# Antibody mutations against a DUF5615 domain-containing protein

Target, a DUF5615 domain-containing protein from Cyanobacteriota: MSVKLYMDEHIHRAITSGLRLRGIDVLTVQEDGYKGYPDPIILDRATELRRLLFSQDQDFLIESNRRQAQNIKFAGVIFARQSIVSIGQCIHDLEIIAKLGNYEEFINQV

Starting antibody Fv: VH: QVQLVQSGAEVKKPGASVKVSCKAFGYTFLDYFLHWVRQAPGQGLEWVGWILPAIGFINYAQKFQGRVTMTRDTSISTAYMELSRLRSDDTAVYYCARRSRYNLGLDIWGQGTMVTVSS VL: DIQMTQSPSSVSASVGDRVTIACRASESGGDLLNWYQQRPGKAPQLLIYAASNLQSGVPSRFSGSGSGTDFTLTINSLQPEDFATYYCQQTIDGQWTFGGGTKLEIK

Every structure and outcome here is a computed prediction; nothing was measured.

## Mutant 1: H:Phe57Arg

H:Phe57Arg is expected to reduce affinity. (H: and L: mark the sequentially numbered heavy and light chains; target residues have no prefix.) In CDR-H2, the phenylalanine rests against Ile78, Phe106 and Val110. Arginine brings charge to this hydrophobic patch, which may be why the mutant has no reliable pose.

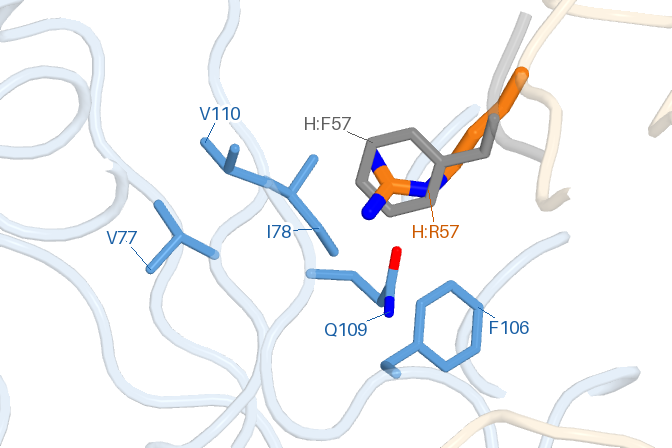
H:Phe57Arg near Ile78, Phe106 and Val110, with the old side chain gray, the new one orange and target residues blue. These views use one predicted model apiece and draw its polar contacts as dashes; the text counts only contacts that most of the models share.

## Mutant 2: H:Asn59His/L:Trp96Arg

Predicted affinity increases greatly with H:Asn59His/L:Trp96Arg, which becomes the current lead. In CDR-H2, H:Asn59 hydrogen-bonds to the Glu105 backbone, whereas histidine bonds to and lies against Gln109. In CDR-L3, L:Trp96 hydrogen-bonds to Glu105, which arginine only grazes, though its charge may suit the acidic surroundings.

The pose also shifts: H:Phe33 gains contact with Glu105, H:Ala54 with Ile96 and H:Phe57 with Ile97, while H:Trp50 loses its hydrogen bond to Glu105. Neither mutation can be credited alone.

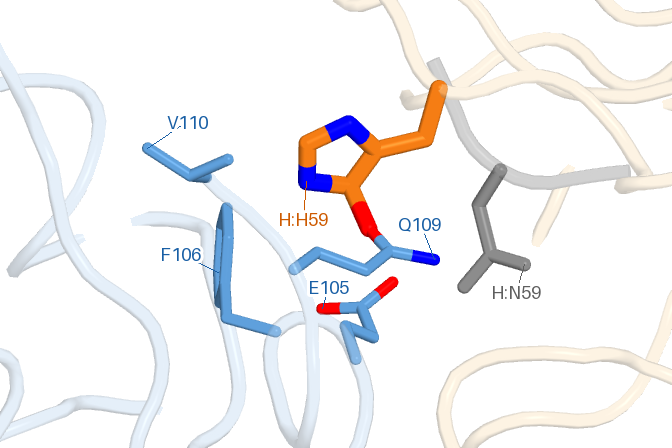
H:Asn59His with target Glu105 and Gln109.

## Mutant 3: H:Ile55Thr

H:Ile55Thr scores far below the current lead. This CDR-H2 isoleucine covers Asp93, Ile96 and Ile97 on a target helix. Threonine, shorter and more polar, keeps the first two but misses Ile97, suggesting that hydrophobic reach matters here.

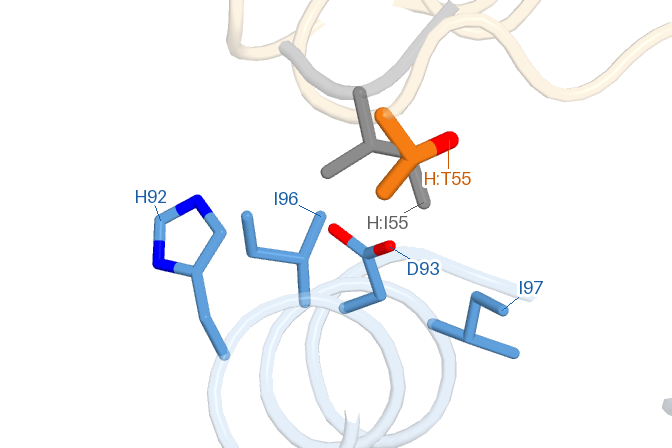
H:Ile55Thr beside target Asp93, Ile96 and Ile97.

## Mutant 4: H:Ala54Lys

With H:Ala54Lys, predicted affinity decreases. Both side chains meet Ile96 from CDR-H2, so the contacts do not explain the difference. A long, charged residue may be less comfortable than a methyl group beside that nonpolar surface.

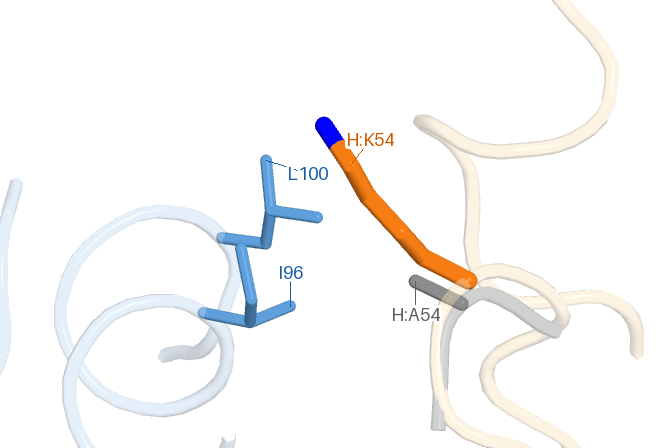
H:Ala54Lys near target Ile96 and Leu100.

## Mutant 5: H:Trp50Asn/H:Leu52Val

The CDR-H2 pair H:Trp50Asn/H:Leu52Val is expected to reduce affinity sharply. In the lead, H:Trp50 leans on Phe106, while H:Leu52 brushes Ile96 and Leu100. The mutant cannot be placed with confidence. Both replacements are smaller and probably leave hydrophobic surface uncovered, but their effects cannot be separated.

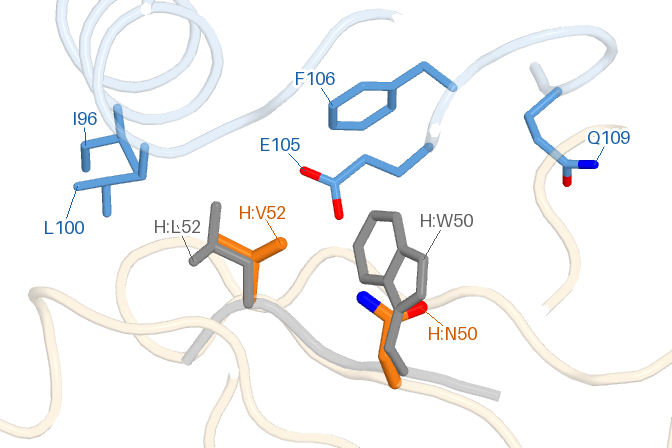
H:Trp50Asn/H:Leu52Val with target Ile96, Leu100 and Phe106.

## Mutant 6: H:Leu52Gln/H:Leu104Ile

H:Leu52Gln/H:Leu104Ile scores far below the current lead. H:Leu52 lightly touches Ile96 and Leu100, and H:Leu104 in CDR-H3 fits against Met1, Asn102 and Glu105. Glutamine adds polarity, and isoleucine moves a branch closer to the backbone. Either could disturb the fit, but there is no dependable pose to inspect.

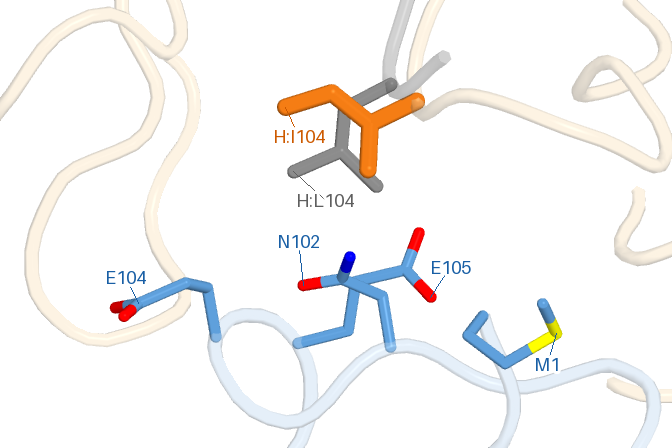
H:Leu104Ile among target Met1, Asn102 and Glu105.

## Mutant 7: L:Gly94Ser

Predicted affinity decreases with L:Gly94Ser. The CDR-L3 glycine skims Glu104, Glu105 and Ile107. Serine adds a hydrogen bond to the Ile107 backbone, and L:Arg96 settles against Glu105. These gains do not account for the decline; perhaps the loop prefers a backbone shape that glycine adopts more easily.

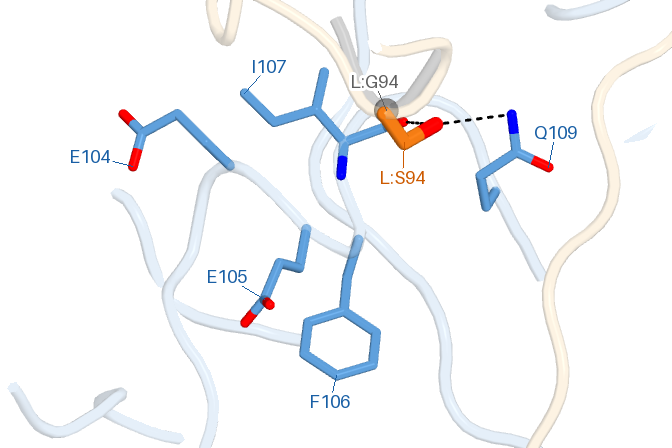
L:Gly94Ser near target Glu104, Glu105 and Ile107.

## Mutant 8: H:Ile55Asn/H:Leu104Phe

H:Ile55Asn/H:Leu104Phe is expected to reduce affinity greatly. Polar asparagine replaces the side chain covering Asp93, Ile96 and Ile97, while a bulky ring replaces the leucine beside Met1, Asn102 and Glu105. No trustworthy pose emerges. Lost packing at H:55 would agree with the threonine result, although crowding at H:104 could also contribute.

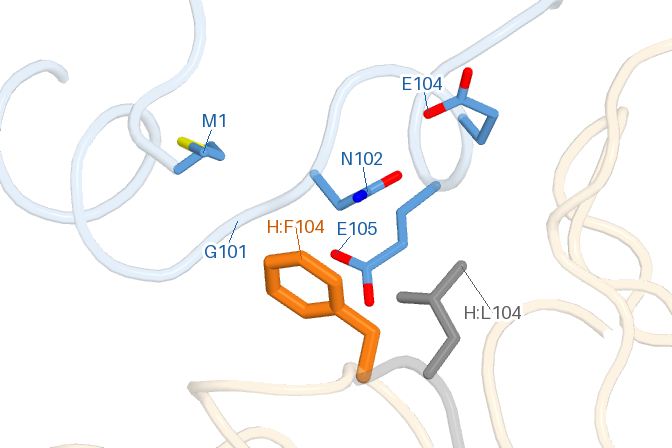
H:Leu104Phe with target Met1, Asn102 and Glu105.

## Mutant 9: H:Phe33Leu

H:Phe33Leu brings a large decrease in predicted affinity. The CDR-H1 ring spans Leu100, Gly101, Glu105 and Phe106, whereas leucine only just reaches Leu100 and Glu105. Closer contact between H:Leu52 and Leu100 does not compensate. The site seems to need the ring's broad, flat shape as well as its hydrophobicity.

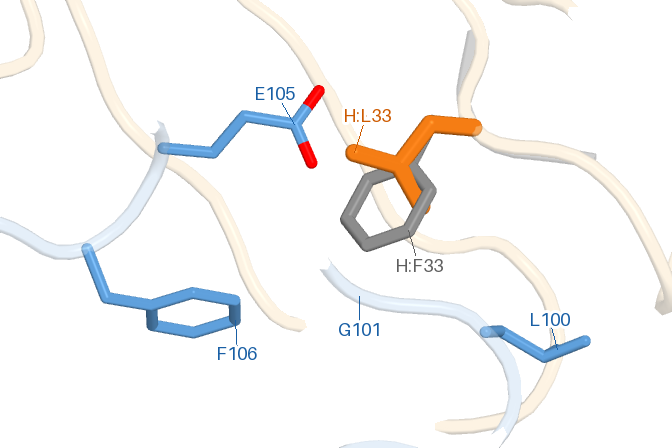
H:Phe33Leu among target Leu100, Gly101, Glu105 and Phe106.

## Mutant 10: H:Phe57Arg

H:Phe57Arg, now made alongside H:His59 and L:Arg96, scores far above the current lead and replaces it. Phenylalanine contacts Ile97 and Phe106 in this background. Arginine keeps the Phe106 contact and hydrogen-bonds to the backbone of Val77 in a target strand.

The same mutation is unfavorable in the starting design. Plausibly, the shifted pose lets arginine's charged tip find a polar partner.

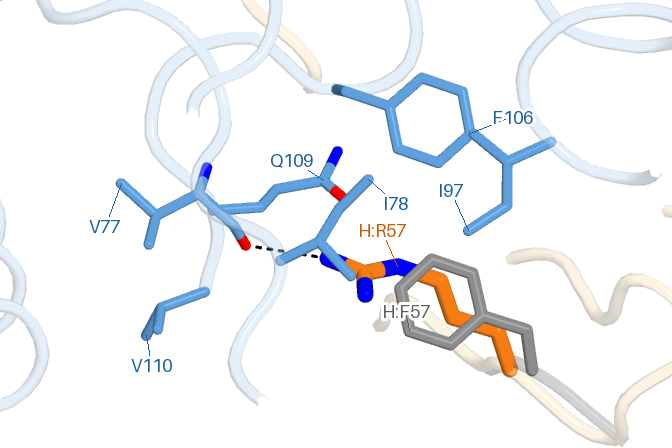
H:Phe57Arg with target Val77, Ile97 and Phe106.

## Mutant 11: L:Gly94Glu/L:Arg96Leu

Predicted affinity decreases steeply with L:Gly94Glu/L:Arg96Leu. In the lead, L:Gly94 now shares a backbone-to-backbone hydrogen bond with Glu104, and L:Arg96 grazes Glu105. The mutant's placement is uncertain. Adding a negative charge and removing a positive one beside two glutamates may cause repulsion, and losing glycine may strain the loop.

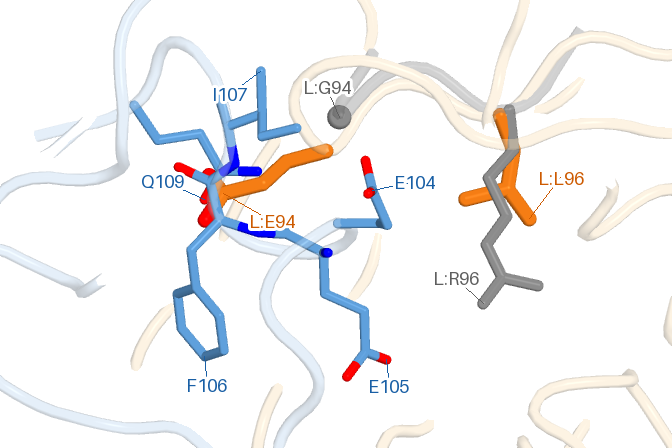
L:Gly94Glu/L:Arg96Leu laid onto the earlier design's pose, near target Glu104 and Glu105.

## Mutant 12: L:Ile92Ser

L:Ile92Ser leaves predicted affinity essentially unchanged and is not carried forward. Both residues make only glancing contact with Glu104 and Ile107, so this CDR-L3 side chain probably contributes little.

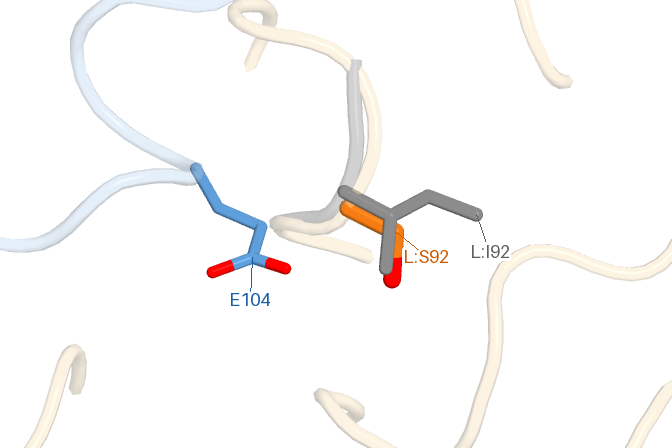
L:Ile92Ser beside target Glu104.

## Mutant 13: H:Phe33Trp/H:Arg101Pro

H:Phe33Trp/H:Arg101Pro scores far below the current lead. H:Phe33 nestles among Leu100, Gly101, Glu105 and Phe106, while H:Arg101 in CDR-H3 lies against Leu100. Tryptophan may be too large, and proline may distort the loop. With two changes and no reliable pose, the cause stays open.

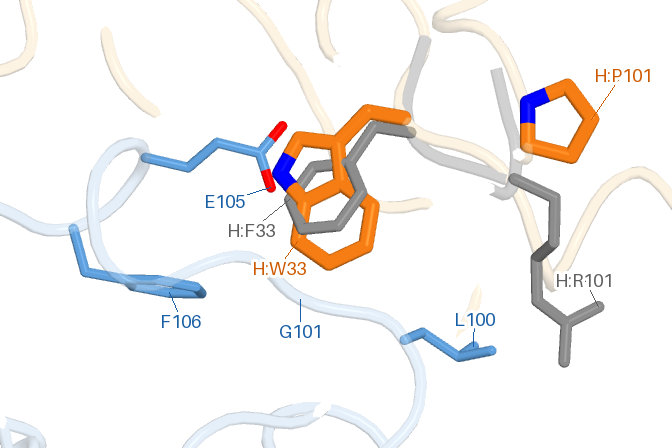
H:Phe33Trp/H:Arg101Pro with target Leu100, Gly101, Glu105 and Phe106.

## Mutant 14: H:Arg99Met

H:Arg99Met is expected to reduce affinity severely. This CDR-H3 arginine forms a salt bridge with Glu105 and a hydrogen bond to the Leu100 backbone. Methionine still touches Glu105 but makes neither bond, and H:Phe33 and H:Leu104 lose their packing against that glutamate. H:Trp50 regains a hydrogen bond to it, apparently a poor substitute for the charge pair.

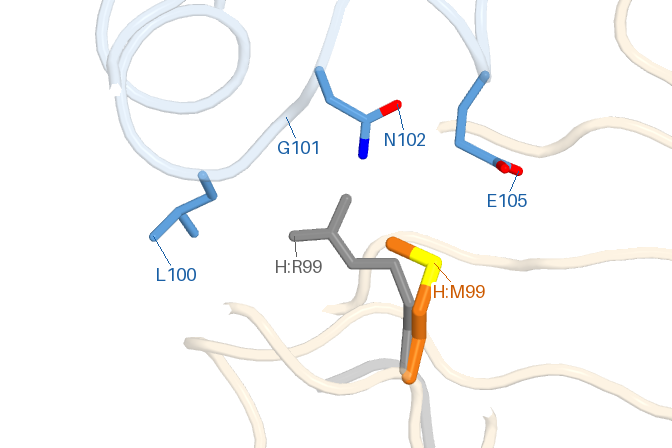
H:Arg99Met near target Leu100 and Glu105.

## Mutant 15: H:His59Asn/L:Thr91Leu

H:His59Asn/L:Thr91Leu is expected to enhance affinity and becomes the current lead. The restored asparagine keeps histidine's hydrogen bond and packing with Gln109. In CDR-L3, leucine rests against Glu104, which threonine scarcely reaches, and L:Asp93 gains contact with Ile107. Fuller light-chain packing is a plausible reason, though neither mutation is tested alone.

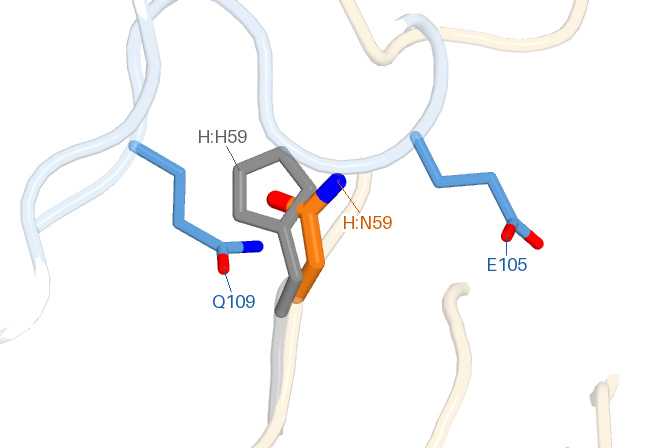
H:His59Asn with target Glu105 and Gln109.

## Mutant 16: H:Arg57Phe

With H:Arg57Phe, predicted affinity decreases greatly. Arginine contacts Phe106 and hydrogen-bonds to both Gln109 and the Val77 backbone. Phenylalanine instead lies against Ile78 and Ile97, and H:Leu52 loses its contact with Ile96. In this background, the polar anchoring appears more valuable than the ring's packing.

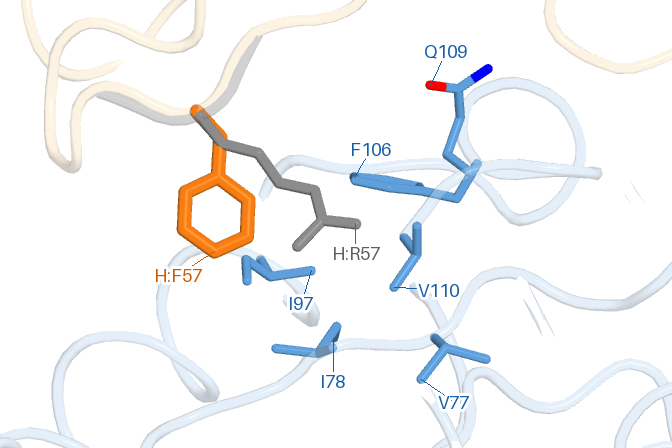
H:Arg57Phe among target Val77, Ile78, Ile97, Phe106 and Gln109.

## The overall best design

Mutant 15 scores far above the start. It carries H:Phe57Arg/L:Thr91Leu/L:Trp96Arg, with H:59 back to asparagine, and its interface is predicted with confidence.

Final sequence: VH: QVQLVQSGAEVKKPGASVKVSCKAFGYTFLDYFLHWVRQAPGQGLEWVGWILPAIGRINYAQKFQGRVTMTRDTSISTAYMELSRLRSDDTAVYYCARRSRYNLGLDIWGQGTMVTVSS VL: DIQMTQSPSSVSASVGDRVTIACRASESGGDLLNWYQQRPGKAPQLLIYAASNLQSGVPSRFSGSGSGTDFTLTINSLQPEDFATYYCQQLIDGQRTFGGGTKLEIK

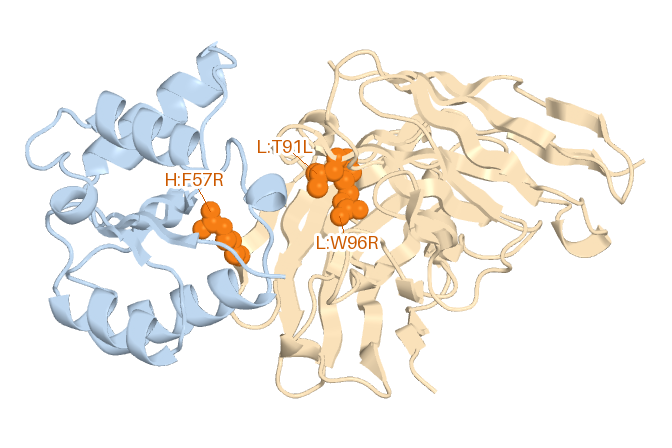
The final complex, with the target pale blue, the binder pale orange and side chains that differ from the start as orange spheres.

## What this target wants from a binder

The predictions favor a closely fitted hydrophobic cover over Ile96, Ile97, Leu100 and Phe106: phenylalanine at H:33, small alanine at H:54 and isoleucine at H:55. H:Trp50, H:Leu52, H:Arg101 and H:Leu104 add packing there and nearby, although they are tested only in pairs.

Around this patch, they favor polar anchors. H:Arg99 pairs with Glu105, and asparagine or histidine at H:59 bonds to Gln109. H:Arg57 reaches the Val77 backbone, but its advantage appears only in the later designs carrying L:Arg96. In the light chain, the preferred combination places L:Leu91 and L:Gly94 against Glu104, while L:Asp93 forms a salt bridge with Lys73. L:92 tolerates serine.

The predictions argue against shrinking the hydrophobic contacts, putting lysine at H:54, removing the charge at H:99 or replacing L:Gly94. Making CDR-L3 more negative beside Glu104 and Glu105 is probably also best avoided.